# Designing a minibinder against a peptidoglycan-binding protein

Let's begin with a phenylalanine. It sits on a helix of our target, a peptidoglycan-binding protein from Gammaproteobacteria, in a hydrophobic patch bordered by charged and polar side chains. Facing it is a 90-residue minibinder with three helices.

The target: MKTTLFLFITLLFSNLTYASDSEGRFAIRNAGMNTCQNFIETKQRSPEKMGLYFGWIDGYISAANQYTEKTYDLIPWGNTLFLATLIENHCKNNPKERFYVAVNKLASAMIQDRLTEQSELIKTSYKGKKSYIYKRVLKDLQTKLGTLGFYKAKADGSYGPSTREALINYQKQNGLAQSGLPDQLTIYKILRSK

The starting binder: MEEELEEIEDELDELEEAVEEAFFKSNGGDGDDFSDDTIEAAIAFNDLKDAYMELYYMIKTDDDFDDDDIDFLRDYLATAYEAFKKLVGL

Modelled complex:
């Protein structure tokens, strides 16, 4: 009994301290230490420097993908510009906050949507518009569209006429732009459907 | 045409203004900055920007896109803008 409790406590403490120094401290580099106000002002006054913040976001997410258990892509459907828009909104409400804190909060809000295994990224296109999607995410969309009554074929992760028709019908019925493509908003609404 | 490109640029500027007015103002203060409603509005905004830029480049480059593709994208933009306005309470 005493030995089992000791092992359990040791394992818990080891996991808690693995990712940082012995006191849970870590360094943040470059743009991550800037304030939210600095980020907002850069967009307004020096937009050519916005790549520093975009790169920082992508670097943070890439490291999170590498070090978060059961994670291939933390945000498998959201592009960097969409993420920056959310962070900008948060930063306008929290101008004294460090940029890295804002990005960390975004990552925490998105973890439930993560892709847990490697998947092929495929290109979809229709009427001159294009969209990129993980095959696994498309398969999940097709499964959910089937449950909702929009899709009758096999959920195989392939974009074809049946998938396009299901997307158009879903988009129409839900007041979305009828792209016929698995655009970001369509993905988000289908996967978050109750 | 240069006039048509200017109209698209004006519409994109109007979109940016609407985002500042409706999205960033309506989410100010003590709301959840990462709620489903906020995330959907941010996605809708970026999808609209991408579509306006797509239309701009189709017209500017005068590439192999036909009039039906341009008409489709214009109808998409009209519907997407109304959806965005609904999401942000306009």
């Amino acid at each position: 009994m005493k030995t089992t409790l000791f092992l359990f406590i040791t394992l818990l403490f080891s996991n808690l301290t693995y990712a940082s120094d012995s006191e849970g401290r870590f360094a943040i580099r470059n743009a991550g230490m800037n304030t939210c106000q600095n980020f907002i002002e850069t967009k307004q006054r020096s937009p050519e420097k916005m790549g520093l913040y975009f790169g920082w976001i992508d670097g943070y997410i890439s490291a999170a993908n590498q070090y978060t258990e059961k994670t291939y892509d933390l945000i498998p459907w959201g592009n960097t510009l969409f993420l920056a828009t959310l962070i900008e909104n948060h930063c306008k409400n929290n101008p004294k906050e460090r940029f890295y804190v804002a990005v960390n909060k975004l990552a925490s809000a998105m973890i439930q949507d993560r892709l847990t295994e490697q998947s092929e990224l495929i290109k979809t296109s229709y009427k001159g518009k294009k969209s990129y999607i993980y095959k696994r995410v498309l398969k999940d969309l097709q499964t959910k569209l089937g449950t909702l009554g929009f899709y009758k074929a096999k959920a195989d992760g392939s974009y074809g006429p049946s998938t396009r028709e299901a997307l158009i019908n879903y988009q129409k019925q839900n007041g979305l732009a009828q792209s016929g493509l698995p655009d970001q908003l369509t993905i988000y609404k289908i996967l978050r459907s109750k | 045409m240069e006039e048509e490109l200017e109209e698209i640029e004006d519409e994109l500027d109007e979109l940016e203004e609407a985002v500042e007015e409706a999205f960033f103002k309506s989410n100010g203060g003590d709301g959840d900055d990462f709620s489903d409603d906020t995330i959907e509005a941010a996605i809708a905004f970026n999808d609209l920007k991408d579509a306006y830029m797509e239309l701009y480049y189709m017209i500017k480059t005068d590439d192999d896109f036909d009039d039906d593709d341009i008409d489709f994208l214009r109808d998409y933009l009209a519907t997407a803008y109304e959806a965005f306005k609904k999401l942000v309470g306009l």

All the structures and outcomes here come from computation, and none has been checked by experiment.

That phenylalanine is the target's Phe82. The binder lays its second helix across it, with the first and third helices reaching to either side. Each round makes substitutions in the binder's best version so far, the incumbent, and is judged against it.

## p.Asp36Ser and p.Glu40Asp

Predicted affinity after p.Asp36Ser and p.Glu40Asp is sharply reduced. On the second helix, Asp36 hydrogen-bonds to the target's Tyr188 and pairs with its Arg192, while Glu40 pairs with its Lys189. The variant cannot be placed reliably. Losing a charge and shortening a side chain may break both salt bridges, but we cannot apportion the blame.

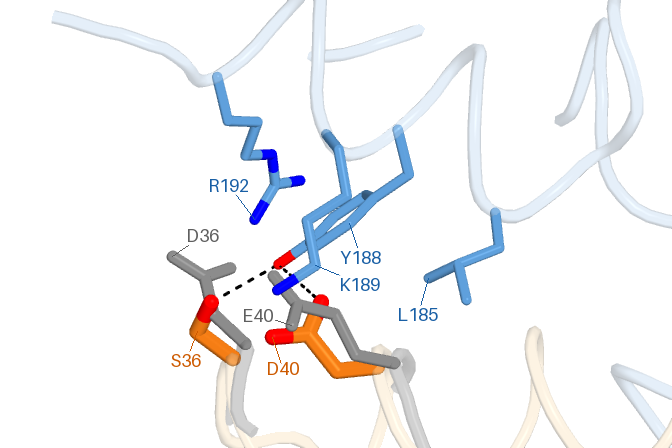
Here are p.Asp36Ser and p.Glu40Asp by target Leu185, Tyr188, Lys189 and Arg192, with old side chains gray, new ones orange and target residues blue. In every panel, a dashed line is a polar contact in that particular model; some don't hold up in repeat predictions, and the text doesn't count them.

## p.Phe23Thr

With p.Phe23Thr, the binder is expected to bind far worse. Phe23, on the first helix, rests against the target's Asn89. With threonine, no dependable complex emerges, perhaps because it cannot cover the surface that the ring does.

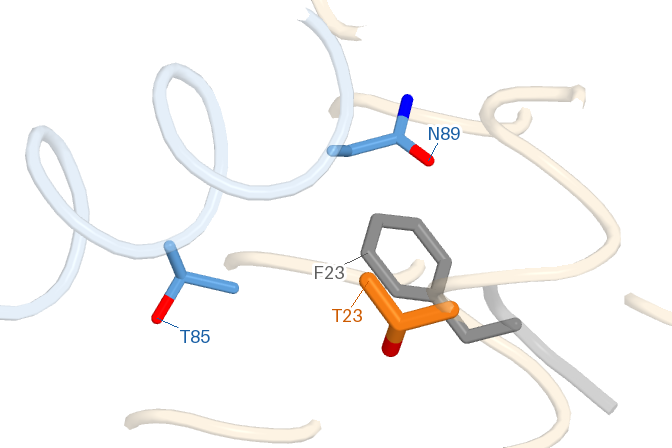
The p.Phe23Thr variant is overlaid on the earlier pose, near target Thr85 and Asn89.

## p.Ala80Lys

Against the incumbent, p.Ala80Lys is predicted to leave binding about unchanged. Ala80, on the third helix, grazes the target's Ala177; lysine leans on it and forms a salt bridge with the target's Asp183. Losses elsewhere, including binder Asp47's hydrogen bond to target Gln184, may cancel that gain.

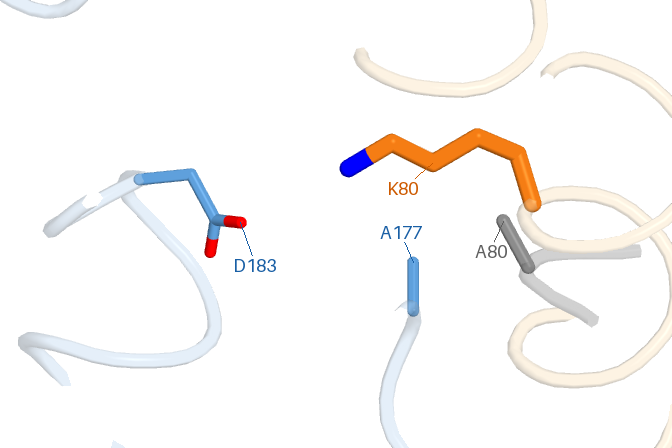
We see p.Ala80Lys with target Ala177 and Asp183.

## p.Phe72Tyr

For modelled binding, p.Phe72Tyr makes little difference. This third-helix ring keeps the target's Lys127 and trades its Tyr126 and Ser179 for Lys129. Binder Phe24 loses its contacts, while binder Glu16 gains a salt bridge. Either aromatic seems acceptable here.

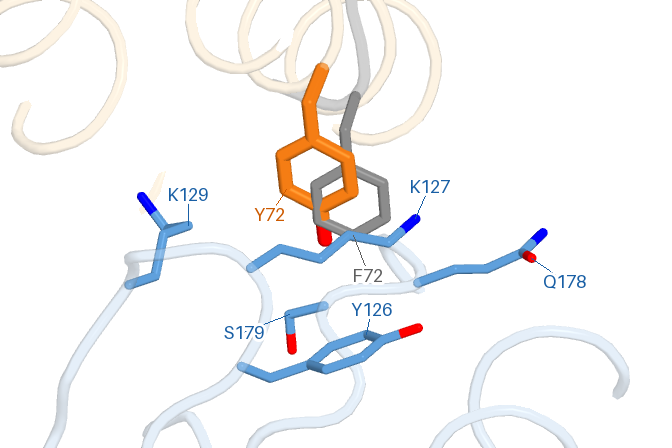
We see p.Phe72Tyr among target Tyr126, Lys127, Lys129 and Ser179.

## p.Thr38Tyr

Predicted affinity after p.Thr38Tyr falls steeply. Thr38, on the second helix, only brushes the target's Leu86 and Asn89. Tyrosine presses against both and hydrogen-bonds to the Leu86 backbone. Yet binder Asp33 loses its hydrogen bond to target His90, and binder Glu20 its salt bridge to target Lys92. The bulky ring may be wedging its neighbors away.

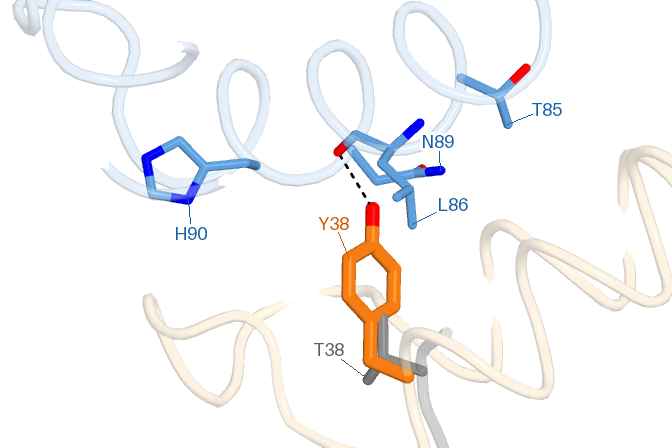
We see p.Thr38Tyr beside target Leu86, Asn89 and His90.

## p.Asn46Thr

With p.Asn46Thr, the binder is expected to bind better. Asn46, on the second helix, touches the target's Phe82 and hydrogen-bonds to its Thr85. Threonine gives up that bond but nestles against both residues and the target's Leu81, which binder Lys49 now reaches too. A compact side chain with a methyl group plausibly suits this greasy spot better than an amide. This variant becomes the incumbent.

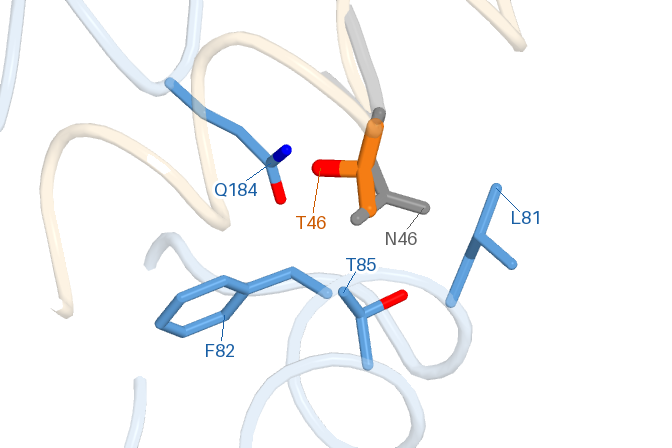
We see p.Asn46Thr against target Leu81, Phe82 and Thr85.

## p.Asp47Arg

Against the incumbent, p.Asp47Arg is predicted to make a much poorer binder. Asp47, on the second helix, lies near the target's Asp183, so reversing its charge looks attractive. But aspartate hydrogen-bonds to the target's Gln184 and Leu185 backbone, whereas arginine merely skims the area. Binder Leu73 and Tyr76 also let go of target Lys129. Those hydrogen bonds apparently outweigh the repulsion.

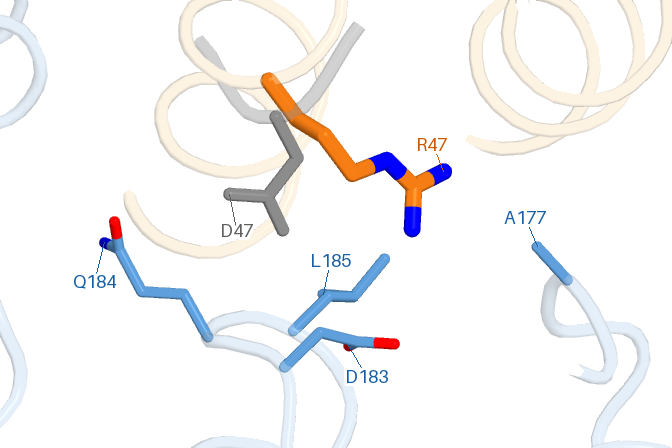
We see p.Asp47Arg near target Asp183, Gln184 and Leu185.

## p.Phe34His and p.Ile43Leu

For modelled binding, p.Phe34His with p.Ile43Leu is beneficial. In the loop before the second helix, histidine keeps phenylalanine's contacts with the target's Lys105, Leu106 and Ala109, but drops Leu86 and His90. On that helix, leucine meets the same target residues as isoleucine: Trp77, Phe82, Gln184, Leu185 and Tyr188. Binder Ile39 gains target Trp77, and binder Phe23 gains target Thr85. The core may be seated more snugly, though neither substitution can take the credit alone. Both join the incumbent.

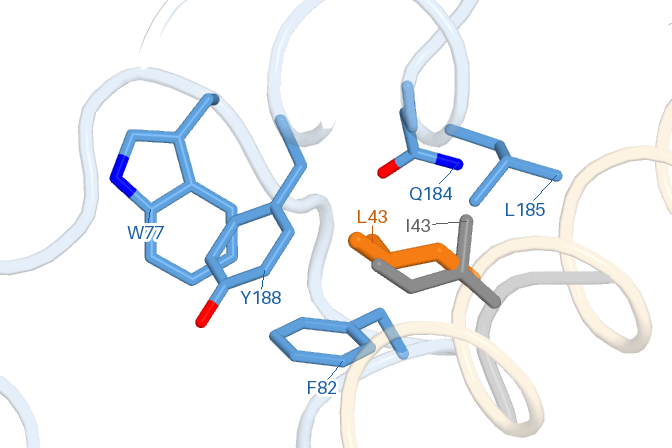
We see p.Ile43Leu among target Trp77, Phe82, Leu185 and Tyr188.

## p.Phe23Lys and p.Leu43Thr

Predicted affinity after p.Phe23Lys and p.Leu43Thr is greatly reduced. Phe23 covers the target's Thr85 and Asn89, and Leu43 fills the hydrophobic patch. With a charged chain and a small polar group in their places, the binder has no trustworthy placement. Either could be responsible, although losing the ring at 23 has already been costly by itself.

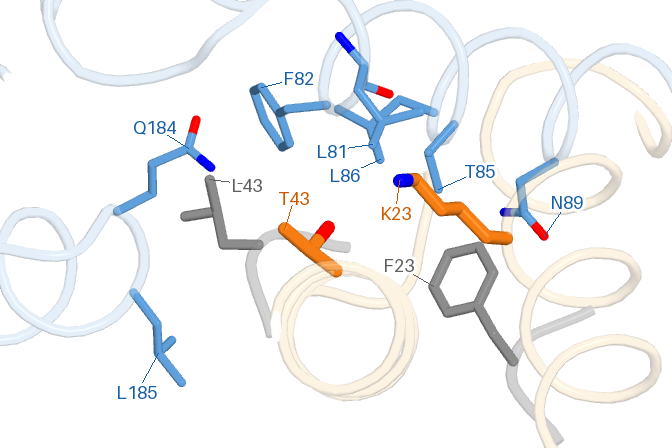
The p.Phe23Lys and p.Leu43Thr variant is overlaid on the earlier pose, by target Phe82, Thr85, Asn89 and Leu185.

## p.Asp47Thr and p.Leu73Lys

With p.Asp47Thr and p.Leu73Lys, the binder is expected to bind worse. Threonine loses aspartate's hydrogen bonds and only grazes the target's Leu185. On the third helix, Leu73 lies against the target's Lys129, whereas lysine, possibly repelled, finds no lasting partner. The effects are entangled, but the result fits a preference for aspartate at 47.

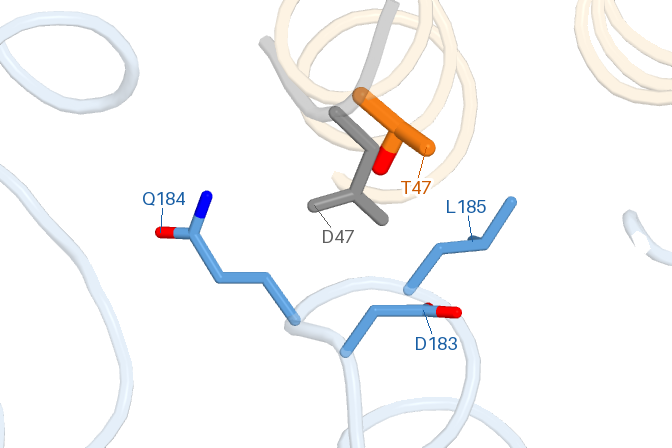
We see p.Asp47Thr by target Asp183, Gln184 and Leu185.

## p.Leu73Met

Against the incumbent, p.Leu73Met is predicted to give a roughly equal binder. Methionine rests on the target's Lys129 just as leucine does. Presumably either nonpolar side chain can lie along the lysine's hydrocarbon stem.

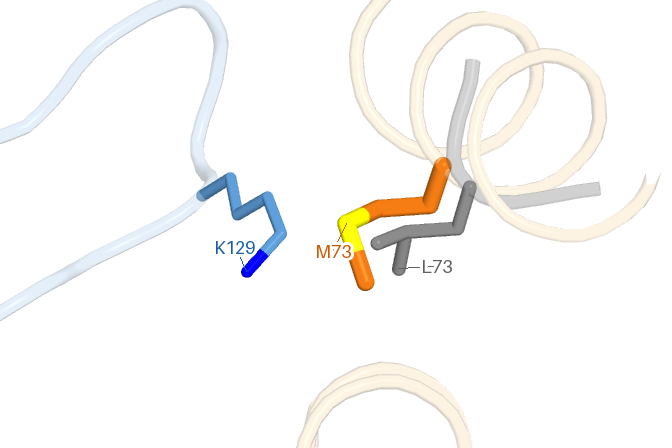
We see p.Leu73Met beside target Lys129.

## p.Asp50Met and p.Ala83Gln

For modelled binding, p.Asp50Met with p.Ala83Gln is of little consequence. On the second helix, methionine gives up aspartate's hydrogen bond to the target's Asn79 and makes only glancing contacts. On the third, glutamine goes beyond alanine's light touch, meeting the target's Leu176 and Leu185 and hydrogen-bonding to its Ala177 backbone. These changes might offset each other, or both might be minor.

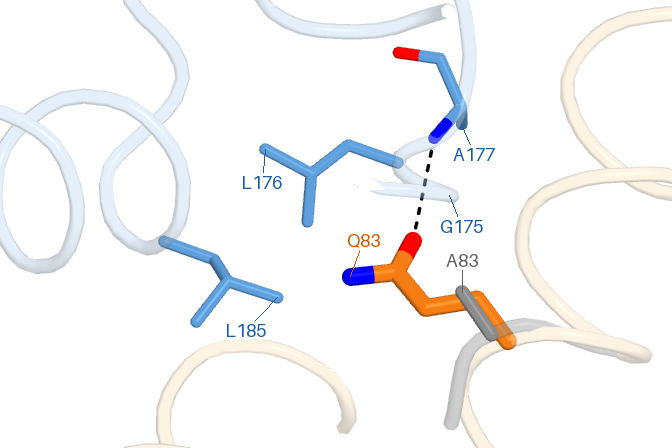
We see p.Ala83Gln with target Leu176, Ala177 and Leu185.

## p.Ala80Lys

Predicted affinity after p.Ala80Lys, now on the current incumbent, drops sharply. Alanine still just brushes the target's Ala177, but the lysine variant yields no credible complex. This same substitution was neutral before positions 34, 43 and 46 changed. Its effect may depend on that background; the contacts do not tell us why.

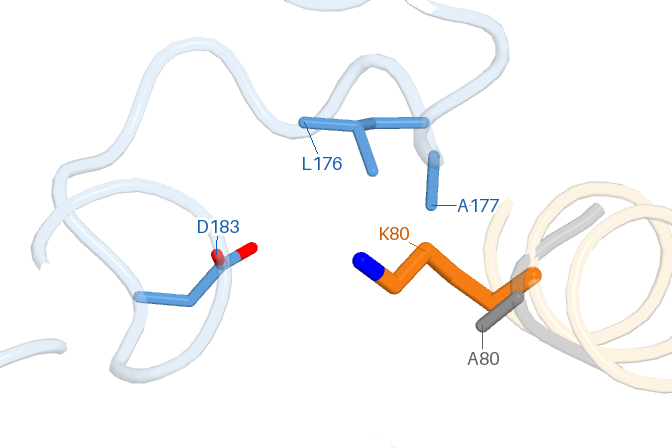
The p.Ala80Lys variant is overlaid on the earlier pose, near target Leu176, Ala177 and Asp183.

## p.Thr46Gln

With p.Thr46Gln, the binder is expected to bind far worse. Threonine sits against the target's Leu81 and Phe82, and with glutamine the binding arrangement becomes uncertain. Both amides fare worse here than threonine, the longer one especially, suggesting a cramped, mostly nonpolar space.

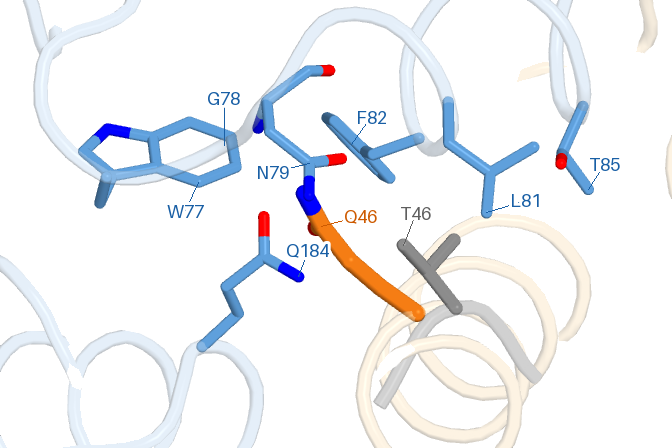
The p.Thr46Gln variant is overlaid on the earlier pose, near target Leu81, Phe82 and Thr85.

## p.Glu20Ser and p.Glu54Asp

Against the incumbent, p.Glu20Ser with p.Glu54Asp is predicted to make a poorer binder. Glu20, on the first helix, forms a salt bridge with the target's Lys43, despite the target's Glu88 nearby; serine instead hydrogen-bonds to the target's Lys92. On the second helix, Glu54 skims the target's Lys129 and Lys130, while the shorter aspartate keeps no regular contact. Reduced charge pairing may explain the loss, but we cannot separate the two substitutions.

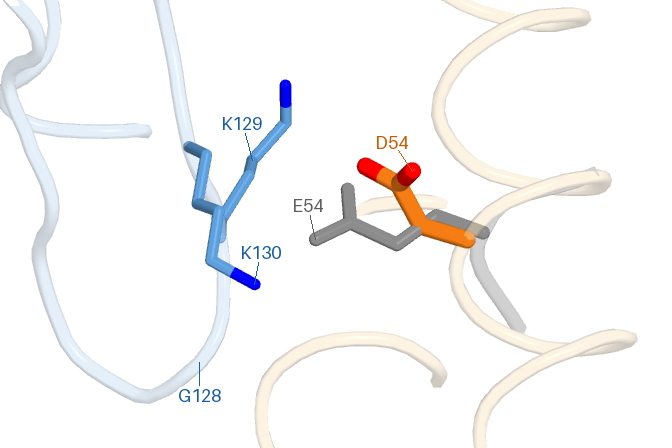
We see p.Glu54Asp near target Gly128, Lys129 and Lys130.

## p.Ala83Gln

For modelled binding, p.Ala83Gln alone is essentially neutral. This time glutamine, like alanine, only grazes the target's Gly175 and Leu176. Its earlier contacts therefore seem dispensable, and by inference p.Asp50Met cost little in that pairing.

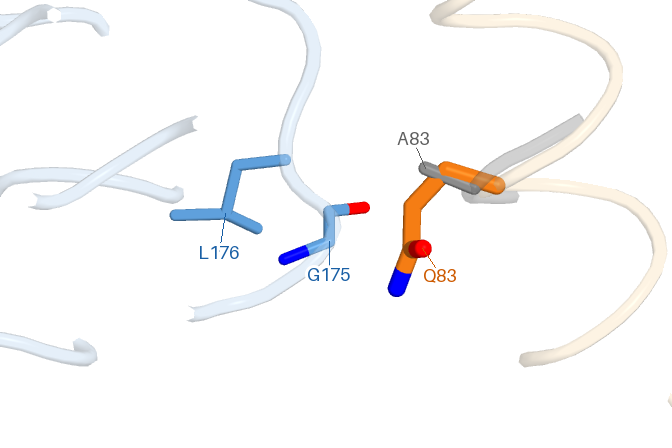
We see p.Ala83Gln beside target Gly175 and Leu176.

## The design as a whole

The best design carries p.Phe34His, p.Ile43Leu and p.Asn46Thr. It is predicted to bind better than the starting binder, and its interface is modelled with confidence.

Its sequence: MEEELEEIEDELDELEEAVEEAFFKSNGGDGDDHSDDTIEAALAFTDLKDAYMELYYMIKTDDDFDDDDIDFLRDYLATAYEAFKKLVGL

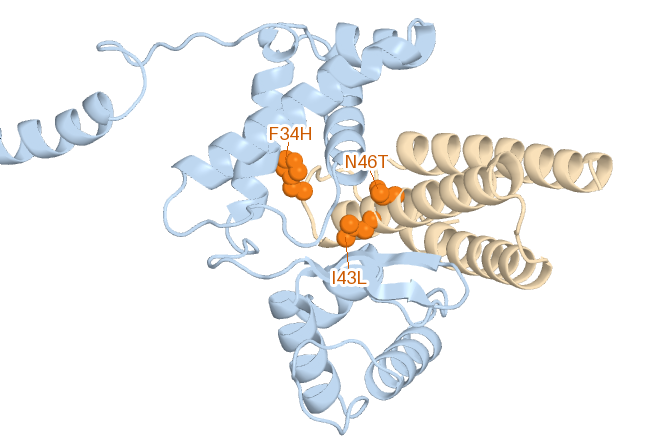
The whole final complex shows the target in pale blue and the binder in pale orange, with side chains that differ from the start as orange spheres.

## What this target wants

The predictions favor a binder whose second helix covers the target's Trp77, Leu81, Phe82 and Tyr188 with closely fitting side chains: Ile39, Ala42, Leu43 and a compact Thr46. Leu43 is supported only in company with His34.

Around that core, they favor keeping the binder's acids: Asp47 for hydrogen bonds to the target's Gln184 and Leu185 and, on evidence from paired substitutions, Asp36 and Glu40 opposite the target's Arg192 and Lys189, with glutamates at 20 and 54. On the flanks, they favor phenylalanine at binder position 23, either phenylalanine or tyrosine at 72, and leucine or methionine at 73. Positions 50 and 83 appear tolerant.

They argue against a bulky ring at 38, a long amide at 46, arginine at 47 and, in the final background, lysine at 80. On this surface, a new contact seems worth little if it unsettles the ones already there.